Biochemist: The target is a thioredoxin from Listeriaceae, and the binder is an antibody Fv.

Target: MTSIEIKSLEEFQNHMASEELVYVDFWKDNCPNCKMLDLSFQEFNNSAQAEKVKVLKVKLEEMGENFFFEQDIRQTPTLVLYKGGEELTRLNGFIPPNKIEEILEQNA

Starting design: VH: QVQLVESGGGVVQPGRSLRLSCAASGFTFSDQEMHWIRQSPGKGLEWVAIINDEGDFQYYADSVKGRFTISRDNSKNTLYLQMNSLRAEDTAVYYCAKPETDDPLENDGALVWGQGTTVTVSS VL: DIQMTQSPSTLSTSVGDRVTITCRASQSEDVYYAWYQQKPGKAPKLLIYKTSTLASGVPSRFSGSGSGTEFTLTISSLQPDDFATYYCQQSDFPITFGQGTKLEIK

Predicted starting complex, target first:
């Protein structure tokens, strides 16, 4: 899968303008469940489905608390599935690789 | 004010099973991930398992994977650990634990611990 | 997995002494560290979180510091109540702890 670190609002908006399926990983420093989500994506990358989705990494310390508030992000990690800029679903906290696959299957 | 009270420990023979419980009060249990951690003379403090707030995701230490099951009942404010195929090396004091903070954005992995319950696996 | 090594394993010391306990991680991660105090027959009690932040109710003679792979707990002037075992924790998964430092009366 393609994984991209987002550094600015403009960069985020450019990816949201795409018609592709996009996971957005809202994360921060010093976040144990964020590290678990990274491990879950490493395992998910072994799946045939990994080629169907792009992952954007959006960091609290880079993008700011106001941006997270505007996206209704109340905890980390929050994983949101978008298509064409529209939120399809979201997951919070501790997310295993089989759930990443399951959500993608349900919305692909 | 936060209270975590473990129970269900005891002395059992290898290969047997035990079920531990952790009664929680003084916080909103259903909003919190929960852990089991054990302490033994040979291995010290060892993280065992985590379960998310909704109870539908679990992760285990390699040493217990396939033998132990963490679960929760949010209507009863209770955390569980089902321990099957017990071995001598599972002998420990078992603690339940929660994040120190109630704010999920501030959760840095620091823990508040229960009183512990002792499991002894011995012939 | 990140392995945590504490030193010393045991420290004999006197009331009033300055005590430093060191914890070393096997690899550097961008995570905070926690420190716990444990007395015999009791659960660990949180002393320090976020590497250097004092937990509520913990005396100011305790402090934490460090970065990278080396982290310290310092007691500036040891009191009788401080004789206990101390553990560090790293919070990346799987969570791991140091093997402990027992602080004993000289």
């Amino acid at each position: 899968m393609t994984s991209i670190e987002i550094k600015s609002l403009e960069e985020f908006q450019n990816h949201m303008a795409s018609e592709e399926l996009v996971y957005v990983d809202f994360w921060k420093d010093n976040c144990p469940n964020c590290k678990m989500l990274d491990l879950s994506f490493q395992e998910f990358n072994n799946s045939a489905q990994a080629e169907k989705v792009k992952v954007l990494k959006v960091k609290l310390e880079e993008m700011g608390e106001n941006f997270f508030f505007e996206q209704d992000i109340r905890q980390t990690p929050t994983l949101v599935l978008y298509k064409g800029g529209e939120e399809l679903t979201r997951l919070n906290g501790f997310i295993p690789p089989n759930k990443i696959e399951e959500i993608l299957e349900q919305n692909a | 004010q936060v209270q975590l009270v473990e129970s269900g420990g005891g002395v059992v023979q290898p290969g047997r099973s035990l079920r531990l419980s952790c009664a929680a009060s003084g916080f909103t249990f259903s909003d919190q991930e929960m852990h089991w951690i054990r302490q033994s003379p040979g291995k010290g403090l060892e993280w065992v398992a985590i379960i998310n707030d909704e109870g539908d995701f679990q992760y285990y230490a390699d040493s217990v994977k396939g033998r132990f099951t963490i679960s929760r009942d949010n209507s009863k404010n209770t955390l569980y650990l089902q321990m099957n195929s017990l071995r001598a090396e599972d002998t420990a004091v078992y603690y339940c634990a929660k994040p120190e903070t109630d704010d999920p954005l501030e959760n840095d992995g620091a823990l508040v611990w229960g009183q512990g319950t002792t499991v002894t696996v011995s012939s | 997995d990140i392995q945590m090594t504490q030193s010393p394993s045991t420290l004999s010391t006197s009331v009033g002494d300055r005590v430093t306990i060191t914890c070393r991680a096997s690899q550097s991660e961008d995570v905070y560290y926690a420190w716990y105090q444990q007395k015999p027959g009791k659960a660990p009690k949180l002393l320090i979180y976020k590497t250097s932040t004092l937990a509520s109710g913990v005396p100011s003679r305790f402090s934490g510091s460090g970065s990278g792979t080396e982290f310290t707990l310092t007691i500036s002037s040891l009191q009788p109540d401080d004789f206990a075992t101390y553990y560090c924790q790293q919070s990346d998964f799987p969570i791991t702890f140091g093997q402990g430092t027992k602080l004993e009366i000289k």

How do they sit together?

Structural biologist: Every structure and outcome here is computed, not measured. Numbering runs sequentially along each chain; binder residues carry HC (heavy chain) or LC (light chain), and unmarked residues are the target's. CDR-H2 lies against F94 and P96, CDR-H3 against R74 and Q75, and HC E33 hydrogen-bonds to N33. The light chain meets D29, N30 and helix residues P32, K35 and M36.

Biochemist: The first candidate combines HC L105Y in CDR-H3 with LC Y32S in CDR-L1. What happens?

Structural biologist: The leucine rests on R74 and Q75; the light-chain tyrosine packs on N30, with a backbone hydrogen bond. The pair ranks better and becomes the template, our running best. HC Y105 additionally reaches L60 and T76, while LC S32 only grazes N30. The ring's reach may help, but neither replacement is isolated.

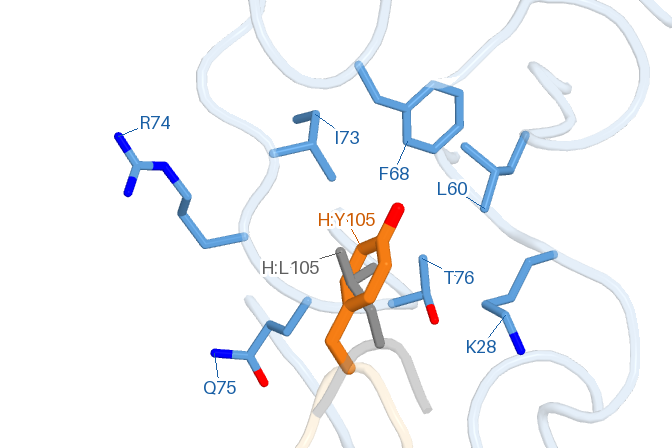
HC L105Y near target L60, R74, Q75 and T76, with the old side chain gray, the new orange and target residues blue. These views use one predicted model apiece and draw its polar contacts as dashes; the text counts only contacts that most of the models share.

Biochemist: And HC N52S, in CDR-H2?

Structural biologist: The asparagine just brushes F94. With serine, the candidate ranks far worse and has no reliable pose. So faint a contact doesn't explain that.

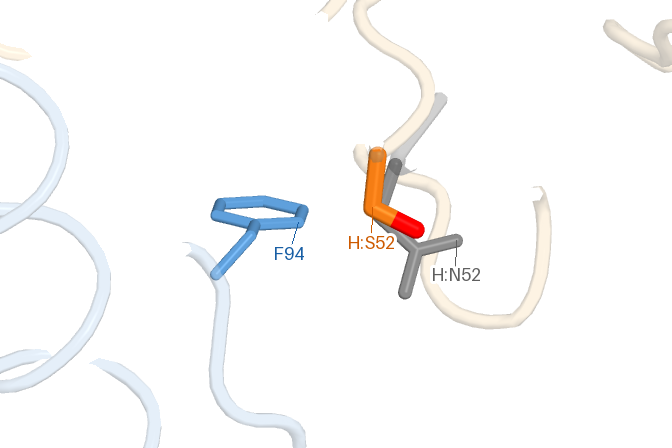
HC N52S beside target F94.

Biochemist: What about HC I50L in CDR-H2 with LC D92E in CDR-L3?

Structural biologist: The isoleucine packs against F94, and the aspartate forms a salt bridge with K35. This candidate scores far below the template, its placement uncertain. Both replacements preserve chemistry, so shape or reach may matter at either site.

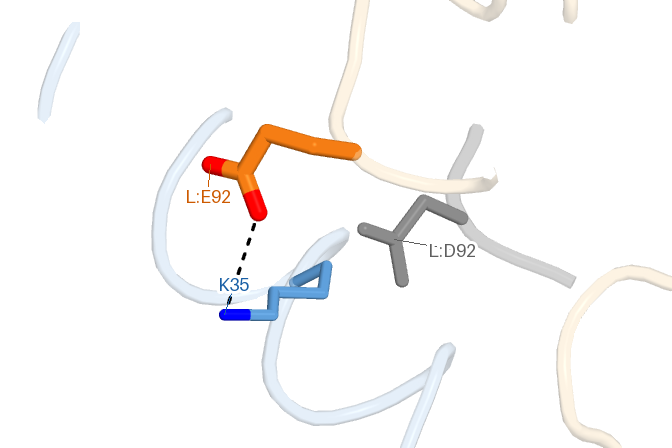
LC D92E beside target K35.

Biochemist: How does HC N107R fare in CDR-H3?

Structural biologist: The asparagine skims N30, C31, P32 and N33. The modelled interface deteriorates sharply, leaving no dependable pose. Arginine may be too long here.

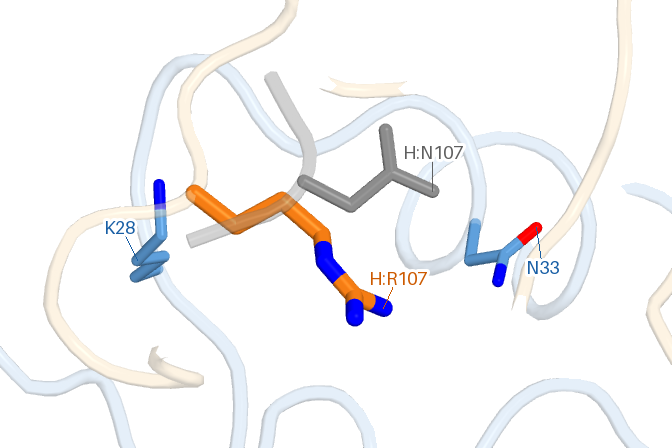
HC N107R near target K28 and N33.

Biochemist: And HC N52S together with HC N107D?

Structural biologist: These asparagines lightly touch F94 and the N30 to N33 stretch, respectively. The candidate ranks far worse, with no settled pose. HC N52S does that alone, so the aspartate can't be judged.

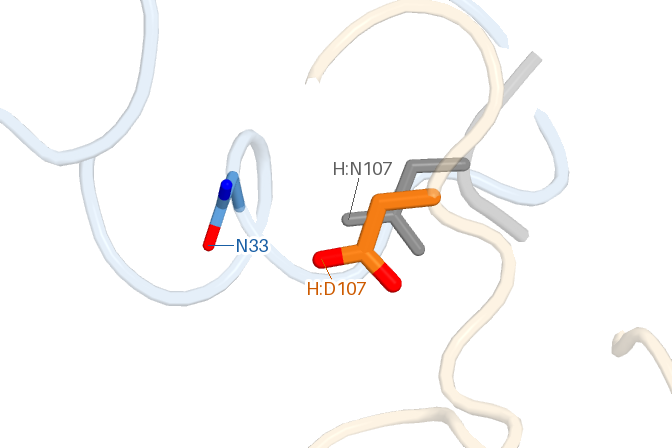
HC N107D beside target N33.

Biochemist: What of HC P104I in CDR-H3, plus LC S32N?

Structural biologist: The proline lies against Q75, and the serine grazes N30. The pair is predicted to bind much more weakly and cannot be placed confidently. Added bulk at either site could be responsible.

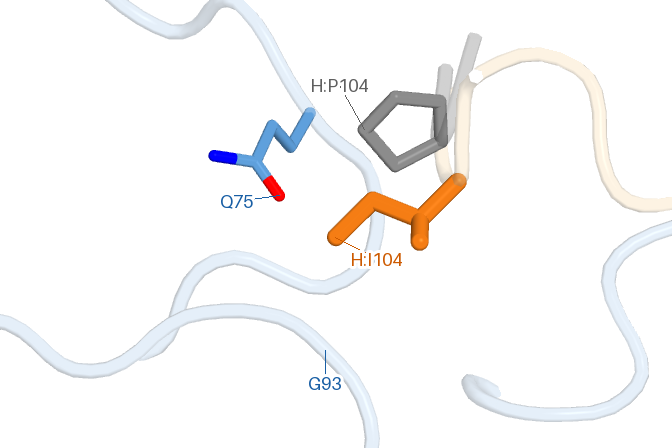
HC P104I near target Q75 and G93.

Biochemist: Then HC D56Y, in CDR-H2?

Structural biologist: The aspartate makes a salt bridge to K99, on a helix. Tyrosine scores far below it and yields no trustworthy pose. Losing the charge pair is a plausible cause.

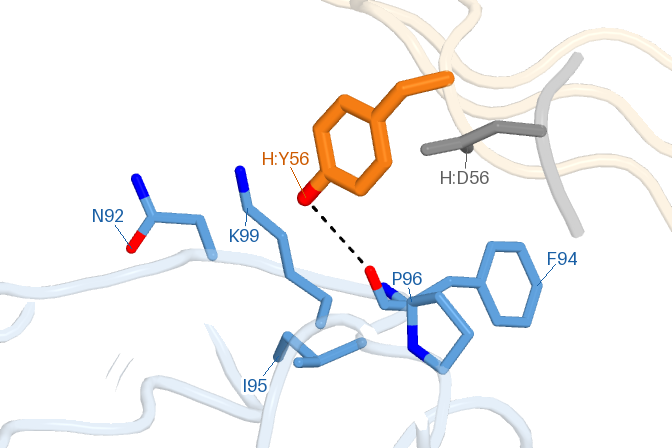
HC D56Y near target F94, P96 and K99.

Biochemist: What does HC N107T do?

Structural biologist: It replaces the asparagine skimming N30 to N33. The candidate ranks far worse, its pose unresolved. Threonine is small, so length can't be the whole story; perhaps asparagine supports the loop's shape.

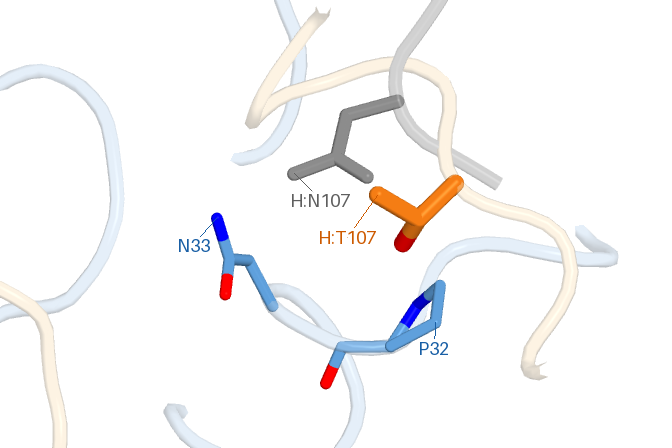
HC N107T near target P32 and N33.

Biochemist: And LC F93K, in CDR-L3?

Structural biologist: The ring sits on P32 and M36. The modelled interface deteriorates, and no convincing pose emerges. That nonpolar patch probably suits a ring better than a charge.

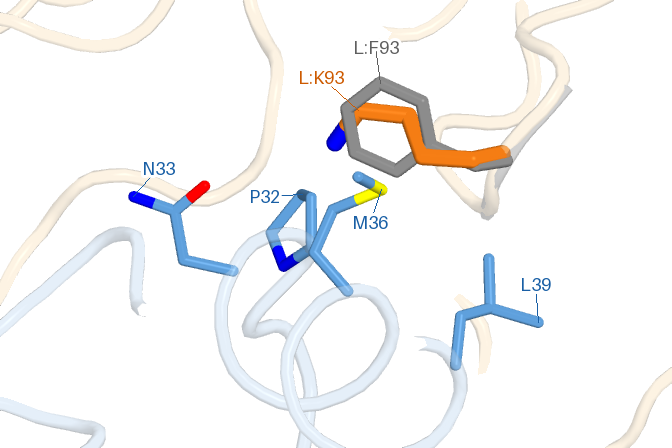
LC F93K laid onto the earlier design's pose, near target P32, N33 and M36.

Biochemist: What about LC D92R?

Structural biologist: The aspartate packs against K35 and pairs with its charge. Arginine ranks far worse, with no clear placement, presumably because attraction turns into repulsion.

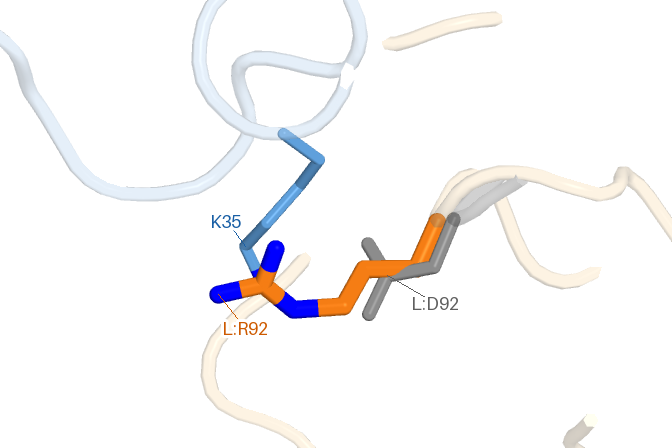
LC D92R laid onto the earlier design's pose, beside target K35.

Biochemist: How about HC F57S, in CDR-H2?

Structural biologist: The phenylalanine packs on F94 and P96. The modelled interface improves greatly, making this the template. Serine still touches both, and HC Y105 gains I73. Removing bulk may let the antibody settle more favorably.

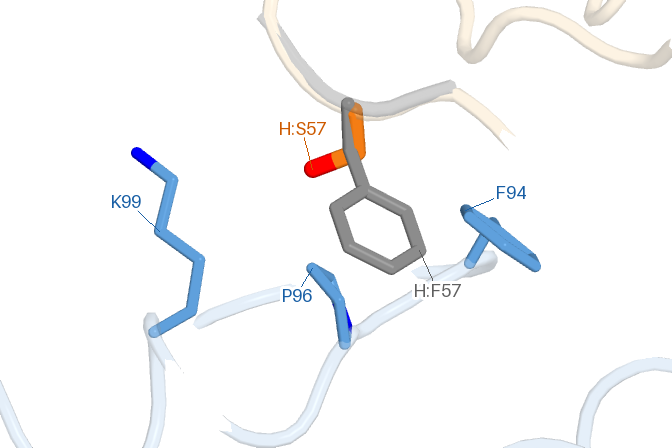
HC F57S near target F94, P96 and K99, with the old binder laid onto the new pose.

Biochemist: And HC S57Y with HC G109A, in CDR-H3?

Structural biologist: The serine contacts F94 and P96; the glycine hardly touches P32. The candidate scores far below the template. Tyrosine adds M36 and P97, and alanine still only grazes P32, so more contact needn't help. A ring may again be too bulky, though the alanine could contribute.

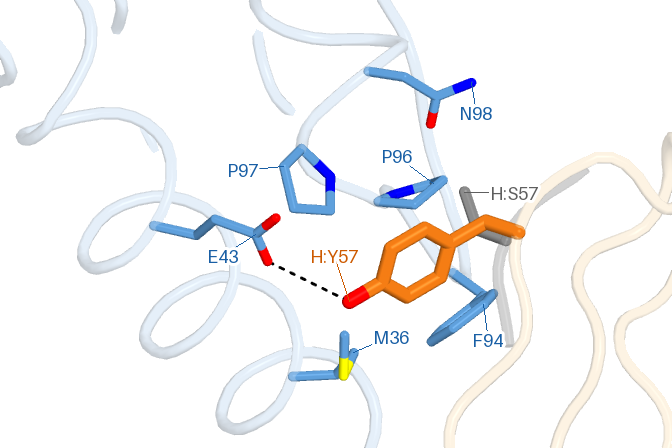
HC S57Y near target M36, F94, P96 and P97, with the old binder laid onto the new pose.

Biochemist: What happens with HC D108V, also in CDR-H3?

Structural biologist: The aspartate brushes N30 and P32. The ranking is essentially unchanged, and the template stays. Valine brushes the same residues, suggesting the charge matters little.

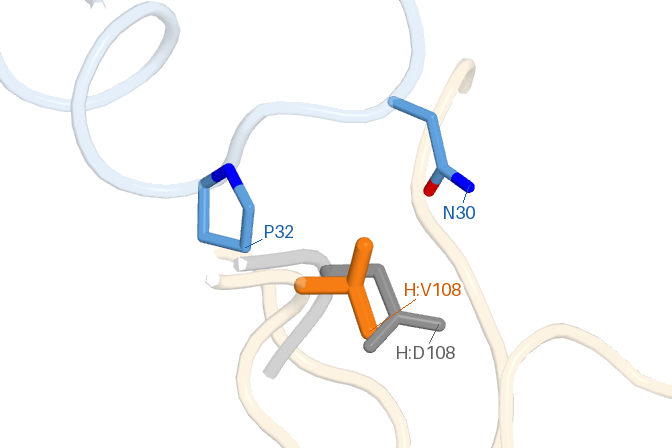
HC D108V near target N30 and P32.

Biochemist: And HC I50L by itself?

Structural biologist: Isoleucine leans on F94. The candidate is predicted to bind more weakly. Leucine keeps that contact, so the contacts offer no explanation; isoleucine's branching may fit better.

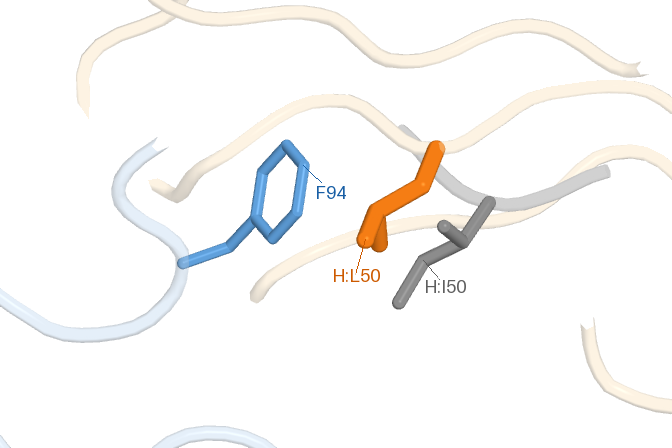
HC I50L beside target F94.

Biochemist: What does HC P104G give?

Structural biologist: The proline rests on Q75. Glycine scores above it and joins the template. It forms a backbone-to-backbone hydrogen bond with T76. The LC D92 salt bridge to K35, absent in the preceding template, returns, while HC S57 leaves F94. Glycine's flexibility and free backbone NH probably let the loops pair.

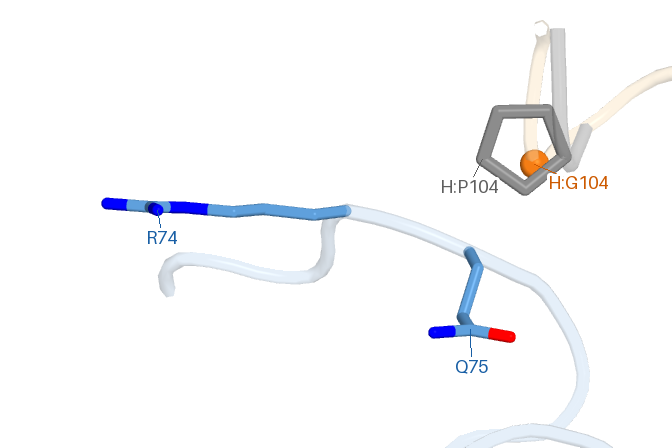
HC P104G near target R74 and Q75.

Biochemist: And LC S91N, in CDR-L3?

Structural biologist: The serine sits against P32. This candidate ranks worse. Asparagine keeps P32 and HC S57 regains F94, but LC V31 loses P32, LC S32 its hydrogen bond to N30, and LC D92 its salt bridge. The larger side chain seems to displace its neighbors.

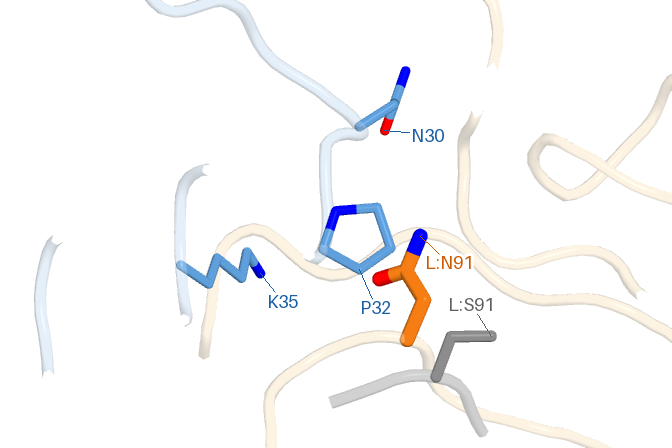
LC S91N near target N30, P32 and K35.

Biochemist: How does HC D56W compare?

Structural biologist: It replaces the aspartate paired with K99. The modelled interface deteriorates. Tryptophan packs on L91, P96 and K99, and HC S57 regains F94, yet this apparently can't repay the lost salt bridge, consistent with the tyrosine result.

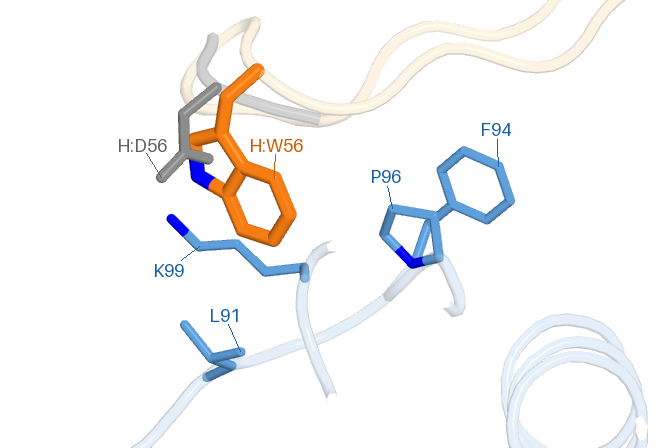
HC D56W near target L91, P96 and K99.

Biochemist: And LC F93R?

Structural biologist: The ring now packs on M36 and F94. Predicted binding is much weaker. Arginine keeps M36 and hydrogen-bonds to N33 but loses F94; HC G104 also loses its T76 bond, and HC Y105 its I73 contact. As with lysine, a positive charge seems ill-suited to this patch.

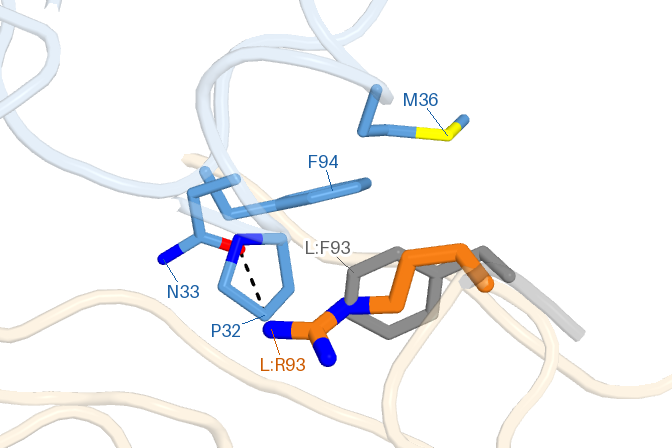
LC F93R near target N33, M36 and F94.

Biochemist: Which design is best overall?

Structural biologist: The one carrying HC F57S, HC P104G, HC L105Y and LC Y32S. It ranks far better than the start, with a confidently predicted interface.

Final design: VH: QVQLVESGGGVVQPGRSLRLSCAASGFTFSDQEMHWIRQSPGKGLEWVAIINDEGDSQYYADSVKGRFTISRDNSKNTLYLQMNSLRAEDTAVYYCAKPETDDGYENDGALVWGQGTTVTVSS VL: DIQMTQSPSTLSTSVGDRVTITCRASQSEDVSYAWYQQKPGKAPKLLIYKTSTLASGVPSRFSGSGSGTEFTLTISSLQPDDFATYYCQQSDFPITFGQGTKLEIK

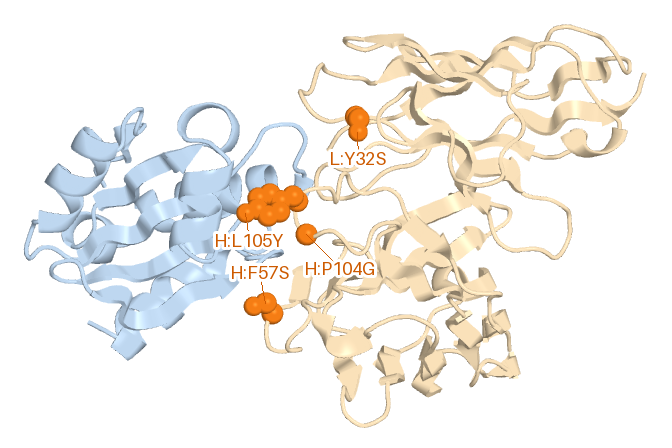
The final complex, target pale blue and binder pale orange, with side chains that differ from the start as orange spheres.

Biochemist: So what does this target want from a binder?

Structural biologist: The predictions favor nonpolar cover for M36 and F94, with phenylalanine at LC 93 and isoleucine at HC 50, joined by HC Y59. They favor aspartates at HC 56 and LC 92, facing K99 and K35, and small residues at three spots: serine at HC 57 by P96, serine at LC 91 by P32, and glycine at HC 104 for backbone pairing with T76.

HC Y105 packs against L60, F68, I73, R74 and T76 and hydrogen-bonds to I73's backbone, though its benefit is never separated from that of LC S32, which bonds to N30. HC E33 keeps its bond to N33.

The predictions argue against positive charges at LC 92 and LC 93, rings at HC 56 and HC 57, and replacing the asparagines at HC 52 and HC 107, however slight their contacts look.